A tryptophan on one helix of the target, a DUF2267 domain-containing protein, is the landmark of this site: side chains from both helices of the starting 63-residue minibinder gather around it. All structures and binding effects here are computed estimates, untested by experiment.

Target sequence: MAGPQRKRGSPTVQWQQLIEQVRYSGRYATGEEAEDVLRAVLTVLGSHVSGDERCELARLLPVEAATILTAQIPLTEPLTAPGFVDAVARHLPPCTGPEARWATSTVLCLIAQLAGEDLSLRMLSELPRGYALLFGRAELTAAA

Starting binder: SMREIREADEKFLAVVDEIWDLLENPPIPSKAVSARIKELLAEFETLFKKLFSHGVFSLNGNQ

Predicted complex (target, then binder):
């Protein structure tokens, strides 16, 4: 059996590991649910990150995540943090507002850990107030 | 314990929701709203550490 191809310089996290971390942290019953959540949040995030920060984030993510992220067309006006959660909900099977908030926080907090503090702060500086909470930071904006 | 985690989950979501409500619809002068938001951010930080302290690849729930 041929082993998977792995490139030196690829992200230190693999796609399946990211799914499992989402499953564990988000307390989802199956990897399939966790993958749906992960894909939904990355899709909406891809519409909110642009420029150098988008490229830097894509380099730090598994190729599957980077592909989703970079396939999106960035919005000219980013959604509010609650609007972001609503958009995530629209990419998921029917769920409640609280469930969509939890899904969003679960994934974005993991993304922030992978991105590291500097990149996370730069991404947040381009977003409306309140997004930092979704990235697991107890502040409203890095630039405030 | 699972009860402790469930309680923290519920409060975490409520804290985030209250912060966002205050940002979008401040009912009082911004200085008072800022003070309340600072209090909620401290609570957020405590709850976040409880829920997400394990890092991306830690599946054990320790440090």
């Amino acid at each position: 059996m041929a082993g998977p191809q792995r490139k030196r310089g690829s992200p230190t996290v693999q796609w399946q590991q990211l799914i499992e971390q989402v499953r564990y942290s988000g307390r989802y019953a199956t990897g399939e649910e966790a993958e749906d959540v992960l894909r939904a949040v990355l899709t909406v995030l891809g519409s909110h990150v642009s420029g150098d920060e988008r490229c830097e984030l894509a380099r730090l993510l598994p190729v599957e995540a980077a592909t989703i992220l970079t396939a999106q067309i960035p919005l000219t006006e980013p959604l509010t943090a609650p609007g972001f959660v609503d958009a995530v909900a629209r990419h998921l099977p029917p769920c409640t507002g609280p469930e969509a908030r939890w899904a969003t926080s679960t994934v974005l907090c993991l993304i922030a850990q992978l991105a590291g503090e500097d990149l996370s702060l730069r991404m947040l500086s381009e977003l409306p107030r309140g997004y930092a909470l979704l990235f697991g930071r107890a502040e409203l904006t890095a630039a405030a | 314990s699972m009860r402790e985690i469930r309680e923290a989950d519920e409060k975490f979501l409520a804290v985030v929701d209250e912060i966002w409500d205050l940002l979008e619809n401040p009912p009082i002068p911004s200085k008072a709203v800022s003070a309340r938001i600072k209090e909620l951010l401290a609570e957020f930080e405590t709850l976040f550490k409880k829920l997400f302290s394990h890092g991306v690849f830690s599946l054990n729930g320790n440090q």

Each variant makes one mutation in the template, the best binder so far, and is compared with it.

## Variant 1

Problem: Binder F44, on helix 2, lies against target L133, G136, R137 and A138. What does F to M at position 44 do?

Solution: The variant ranks worse. Methionine only grazes target L133 and A138, and binder F48 loses target C109. A flexible chain probably covers this patch less well than a flat ring.

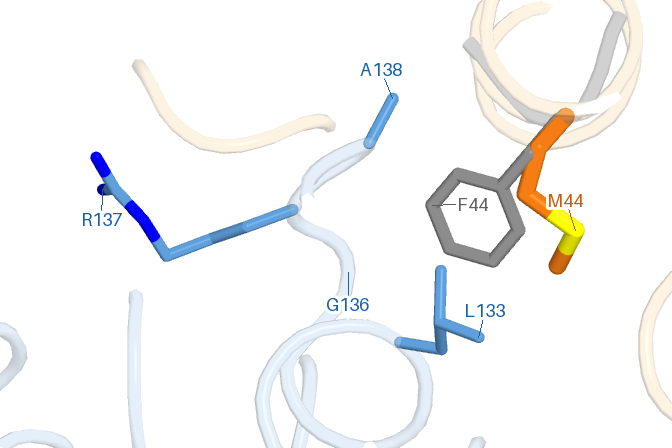
F to M at position 44, with the old side chain gray, the new one orange, and target L133, G136, R137 and A138 blue. In every panel, a dashed line is a polar contact in that particular model; some don't hold up in repeat predictions, and the text doesn't count them.

## Variant 2

Problem: At that same target patch, how does F to Q at position 44 fare?

Solution: It gives a poorer predicted binder. No reliable pose emerges, but a polar amide is plausibly a poor substitute for nonpolar packing.

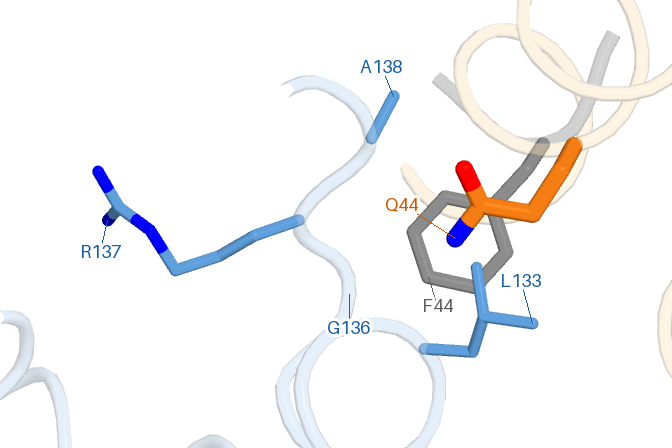
F to Q at position 44, beside target L133 and G136 to A138.

## Variant 3

Problem: Asparagine is one carbon shorter than glutamine. What follows from F to N at position 44?

Solution: This variant ranks much worse, and its placement is uncertain. A short polar group probably supplies neither the ring's reach nor its hydrophobic surface.

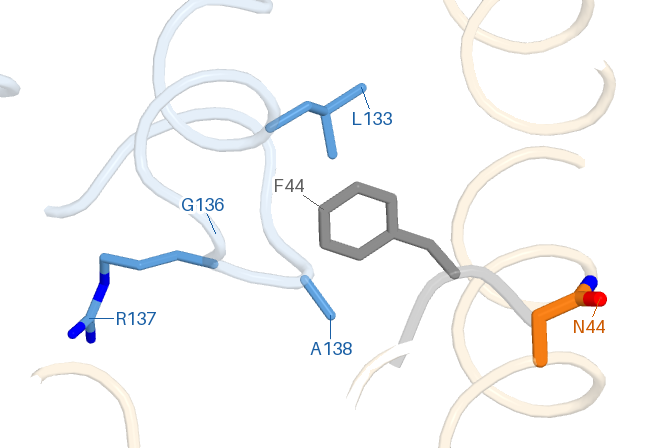
F to N at position 44, laid onto the template's pose, with target L133 and G136 to A138.

## Variant 4

Problem: The ring's target neighbors include the positively charged R137. What about F to D at position 44?

Solution: Much weaker binding is expected. The model settles on no dependable pose; the cost of burying a charge may outweigh any attraction to the arginine.

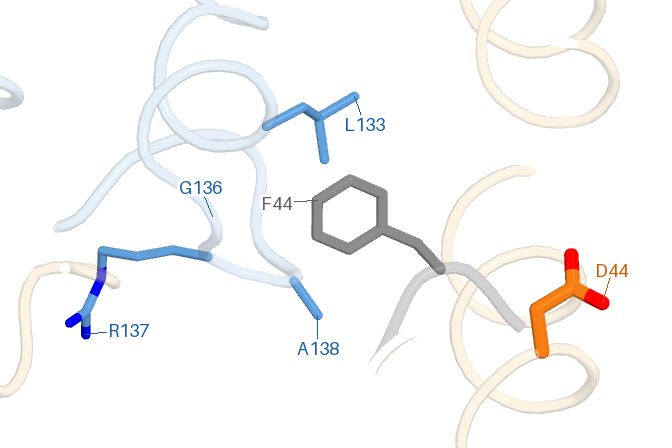
F to D at position 44, laid onto the template's pose, with target L133 and G136 to A138.

## Variant 5

Problem: Binder W20, on helix 1, contacts target A81, P82, V85, R101 and L134 and hydrogen-bonds to the G130 backbone. How does W to Q at position 20 rank?

Solution: It ranks far worse, with no trustworthy pose. Glutamine can donate a hydrogen bond but probably cannot replace the broad indole surface.

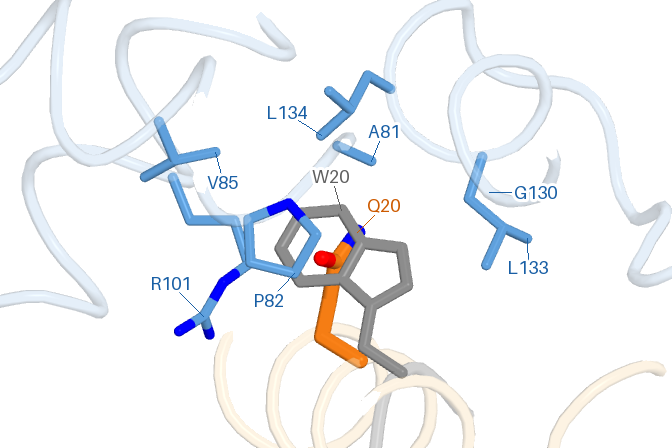
W to Q at position 20, among target A81, P82, V85, R101, G130 and L134.

## Variant 6

Problem: Binder L41, on helix 2, rests against target loop residues A138, E139 and L140. What happens with L to W at position 41?

Solution: The result is a much poorer predicted binder. Its contacts are uncertain, though tryptophan may be too bulky to sit against this loop.

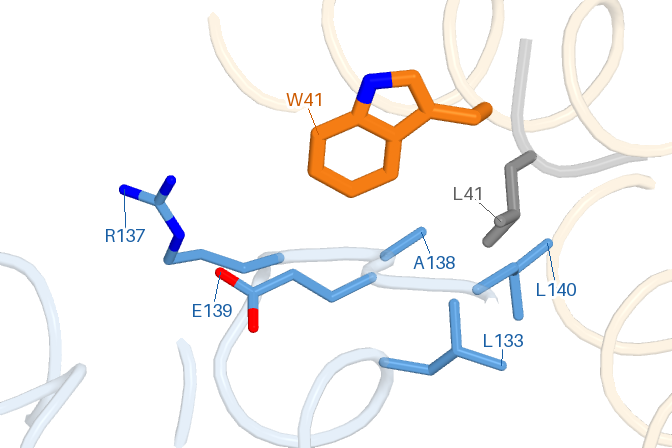
L to W at position 41, near target L133 and R137 to L140.

## Variant 7

Problem: Binder F48, on helix 2, touches target C109 and G136. What does F to M at position 48 change?

Solution: The variant ranks much better and becomes the template. M48 keeps only target G136, and the pose shifts. Binder V56 and F57 gain target W102, and F57 forms a backbone-to-backbone hydrogen bond with target S25. Meanwhile, binder L13 leaves target W102, and V56 loses its hydrogen bond to target Q21. The slimmer methionine may let the binder's C-terminal loop settle more favorably.

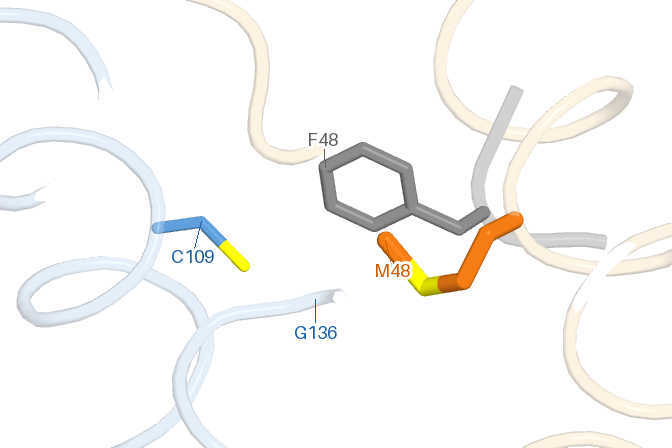
F to M at position 48, with target C109 and G136.

## Variant 8

Problem: Binder N60, in that loop, has a backbone hydrogen bond with target Q21. How does N to H at position 60 compare?

Solution: It ranks about the same, so the template keeps asparagine. The bond persists, probably because it depends little on the side chain.

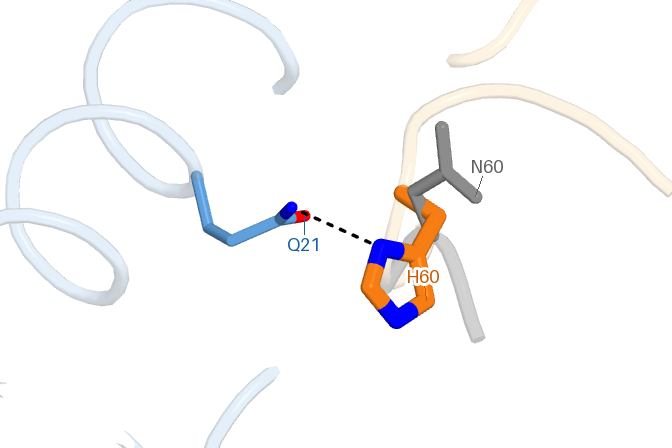
N to H at position 60, with target Q21.

## Variant 9

Problem: Binder P26, in the loop between the helices, makes no consistent target contact. What comes of P to H at position 26?

Solution: This is a better predicted binder and is carried forward. Histidine has no steady target partner either, so contacts do not explain the gain.

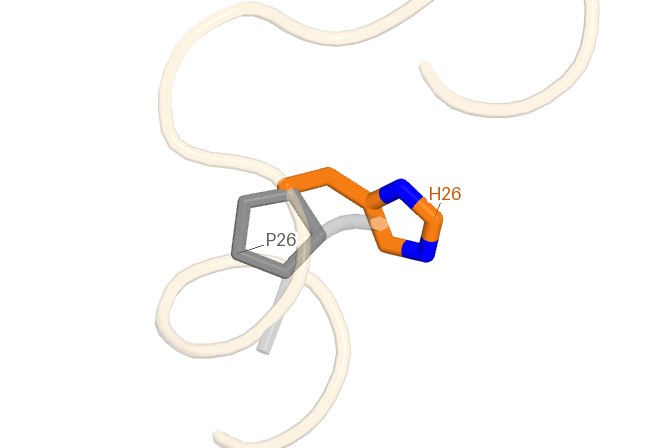
P to H at position 26, with no target residue close enough to draw.

## Variant 10

Problem: Binder loop residue F57 nestles against target W102, S105, T106 and C109, with backbone hydrogen bonds to S25 and Q113. What does F to P at position 57 do?

Solution: The variant is expected to be a much weaker binder. Proline merely brushes target Q21, and binder V56 loses target W102. Lacking both an aromatic ring and a backbone NH, proline probably cannot anchor the loop.

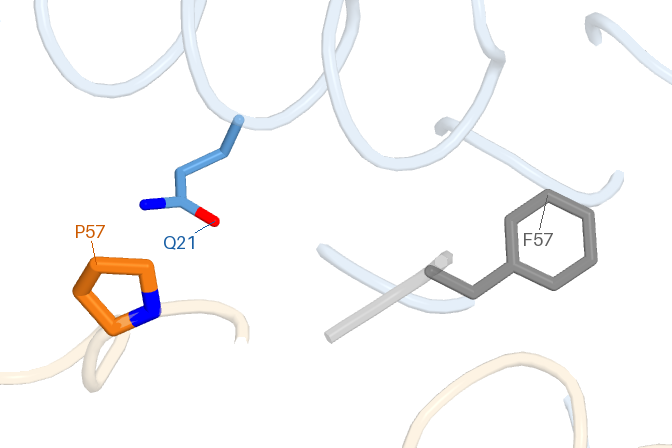
F to P at position 57, with target Q21 and the old binder laid onto the new pose.

## Variant 11

Problem: Binder F44 still spans target L133 and G136 to A138. How does F to V at position 44 fare?

Solution: It ranks far worse. Valine reaches only target A138, and binder F12 loses target W102 and S105. Hydrophobicity alone seems insufficient without the ring's size and shape.

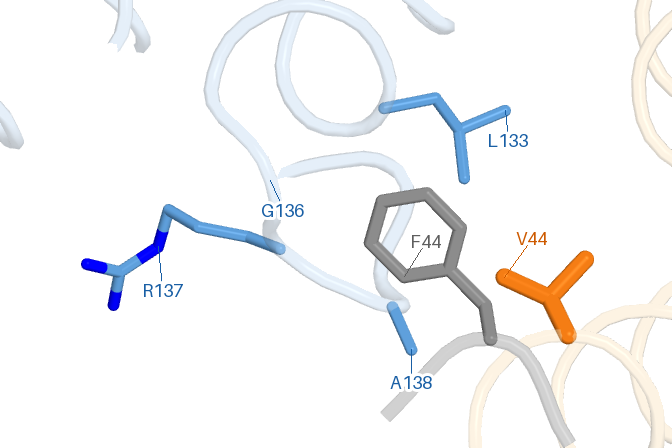
F to V at position 44, beside target L133 and G136 to A138.

## Variant 12

Problem: Binder F57 covers the target helix from W102 to C109. What follows from F to T at position 57?

Solution: A much poorer predicted binder results. Threonine scarcely reaches target Q113, and binder L59 loses its backbone hydrogen bond to that residue. The small polar side chain probably leaves the ring's site unfilled.

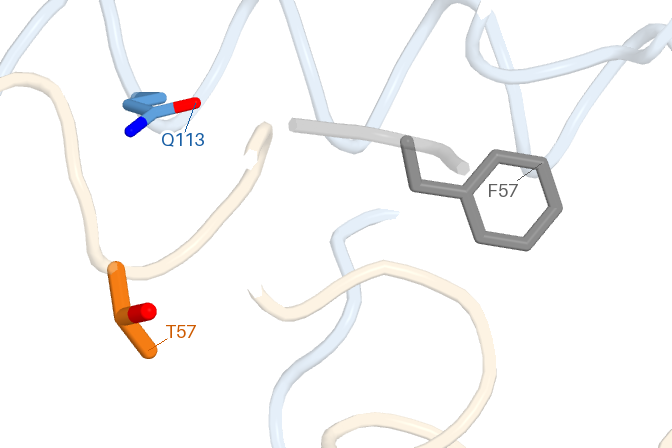
F to T at position 57, with target Q113 and the old binder laid onto the new pose.

## Variant 13

Problem: Binder D17, on helix 1, forms a salt bridge with target R101. What about D to W at position 17?

Solution: The mutation ranks much worse. Tryptophan lies against the arginine without pairing its charge. Binder V56 and F57 lose target W102, and F57 also loses its bond to target S25, suggesting that the added bulk disturbs the distant loop's fit.

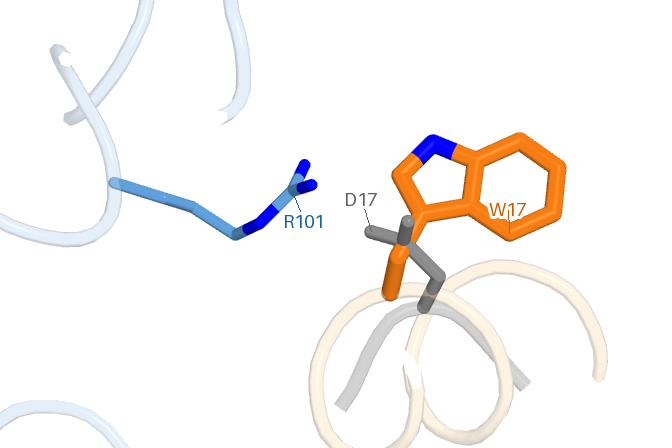
D to W at position 17, with target R101.

## Variant 14

Problem: Binder E45, on helix 2, leans on target A138. How does E to L at position 45 compare?

Solution: Predicted binding is much weaker. Leucine keeps that contact, yet binder V56 and F57 leave target W102, and the bond to target S25 disappears. The local contacts do not explain these distant losses.

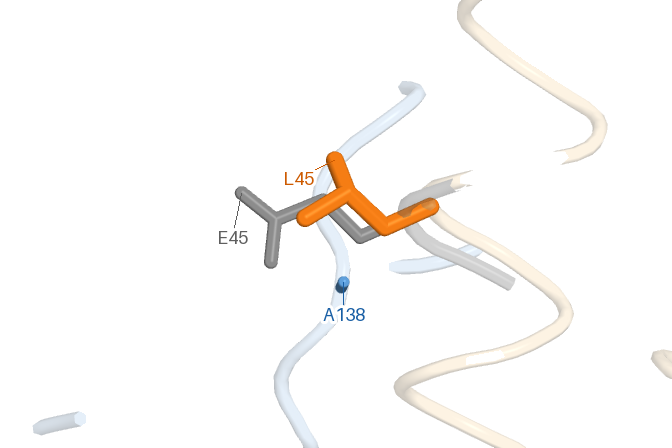
E to L at position 45, with target A138.

## Variant 15

Problem: Binder F12, on helix 1, contacts target W102 and S105. What happens with F to L at position 12?

Solution: The variant ranks better and becomes the template. Leucine only skims target R101, but binder I5 gains target W102 and binder V16 gains target L133. The salt bridge to target R101 passes from binder D17 to D9, while binder W20 loses target V85 and R101. The smaller side chain may let helix 1 redistribute its contacts favorably.

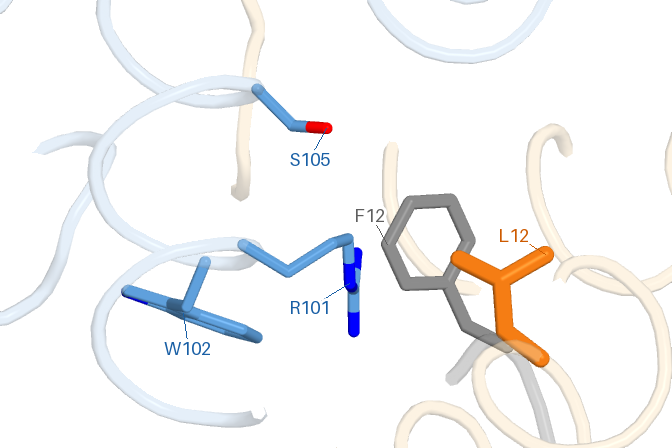
F to L at position 12, with target R101, W102 and S105.

## Variant 16

Problem: Binder F57 retains its place against target W102, S105, T106 and C109. How does F to R at position 57 rank?

Solution: It ranks worse. Arginine finds no lasting target contact, and binder L59 loses target Q21. A long charged chain seems ill suited to a surface that accommodates a nonpolar ring.

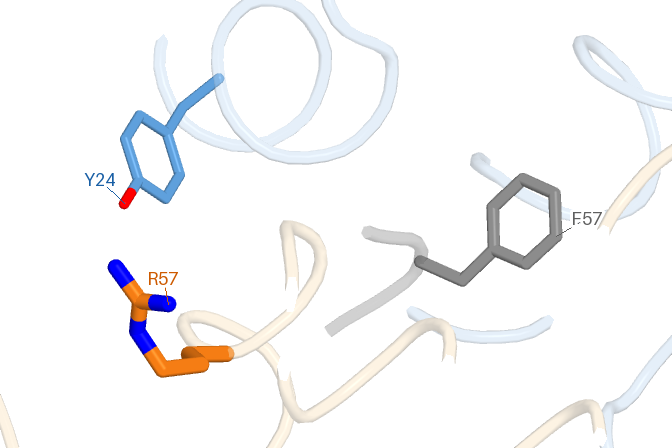
F to R at position 57, with target Y24 and the old binder laid onto the new pose.

## Variant 17

Problem: Histidine offers that same target surface a different aromatic ring. What does F to H at position 57 do?

Solution: It yields a much poorer predicted binder. Of this position's contacts, only the backbone hydrogen bond to target Q113 survives. The smaller, more polar ring apparently cannot reproduce phenylalanine's packing.

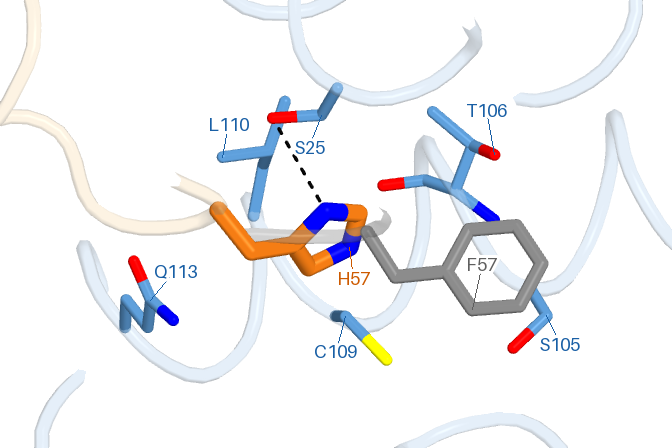
F to H at position 57, with target S25, S105, T106, C109, L110 and Q113 and the old binder laid onto the new pose.

## Variant 18

Problem: Binder loop residue G55 lightly touches target Y24, S25 and R27. What comes of G to Q at position 55?

Solution: The variant ranks far worse. Glutamine contacts target S25, but the pose shifts and binder H54 loses its backbone hydrogen bond with target R27. Glycine may permit a turn or close approach that a larger residue hinders.

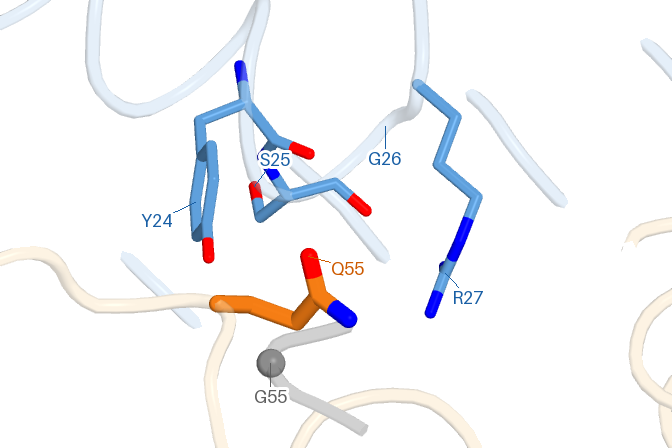
G to Q at position 55, beside target Y24 to R27.

## What the target wants

The best design combines F to M at position 48, P to H at position 26 and F to L at position 12. It ranks far better than the start, and its interface is predicted with confidence.

Final binder: SMREIREADEKLLAVVDEIWDLLENHPIPSKAVSARIKELLAEFETLMKKLFSHGVFSLNGNQ

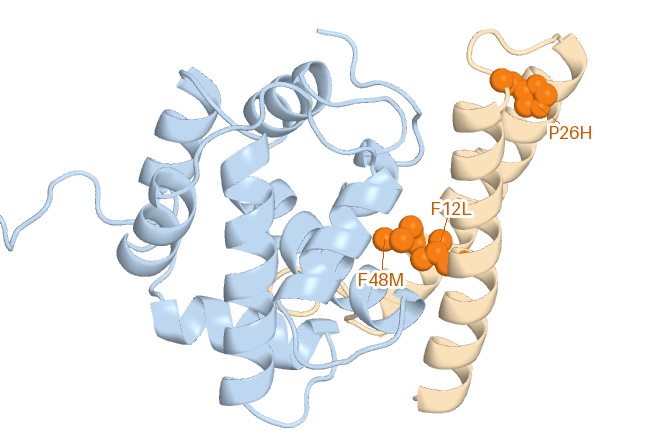
The final complex, with the target pale blue, the binder pale orange and the side chains that differ from the start as orange spheres.

The predictions favor three aromatic anchors on the binder. W20 meets target A81, P82 and L134 and hydrogen-bonds to G130. F44 covers target L133 and G136 to A138. F57 lies against target W102, S105, T106 and C109, while its backbone bonds to S25 and Q113. Every replacement tried at these positions ranks lower, whether polar, charged or aliphatic.

Around the anchors, the modeled interface uses aliphatic side chains: binder I5 and V56 at target W102, binder V16 and I19 at target L133, binder L23, I37 and L41 at target L140, and binder L59 at target L110 and L114. A binder aspartate, D9 in the best design, pairs with target R101.

The predictions also favor methionine at binder position 48 and leucine at 12 over phenylalanine, and histidine over proline at 26, although that preference is unexplained. They argue against tryptophan at 17 or 41, leucine at 45 and glutamine at 55. Away from the anchors, extra bulk or hydrophobicity is no sure route to stronger predicted binding, and a smaller side chain may let the rest of the binder fit better.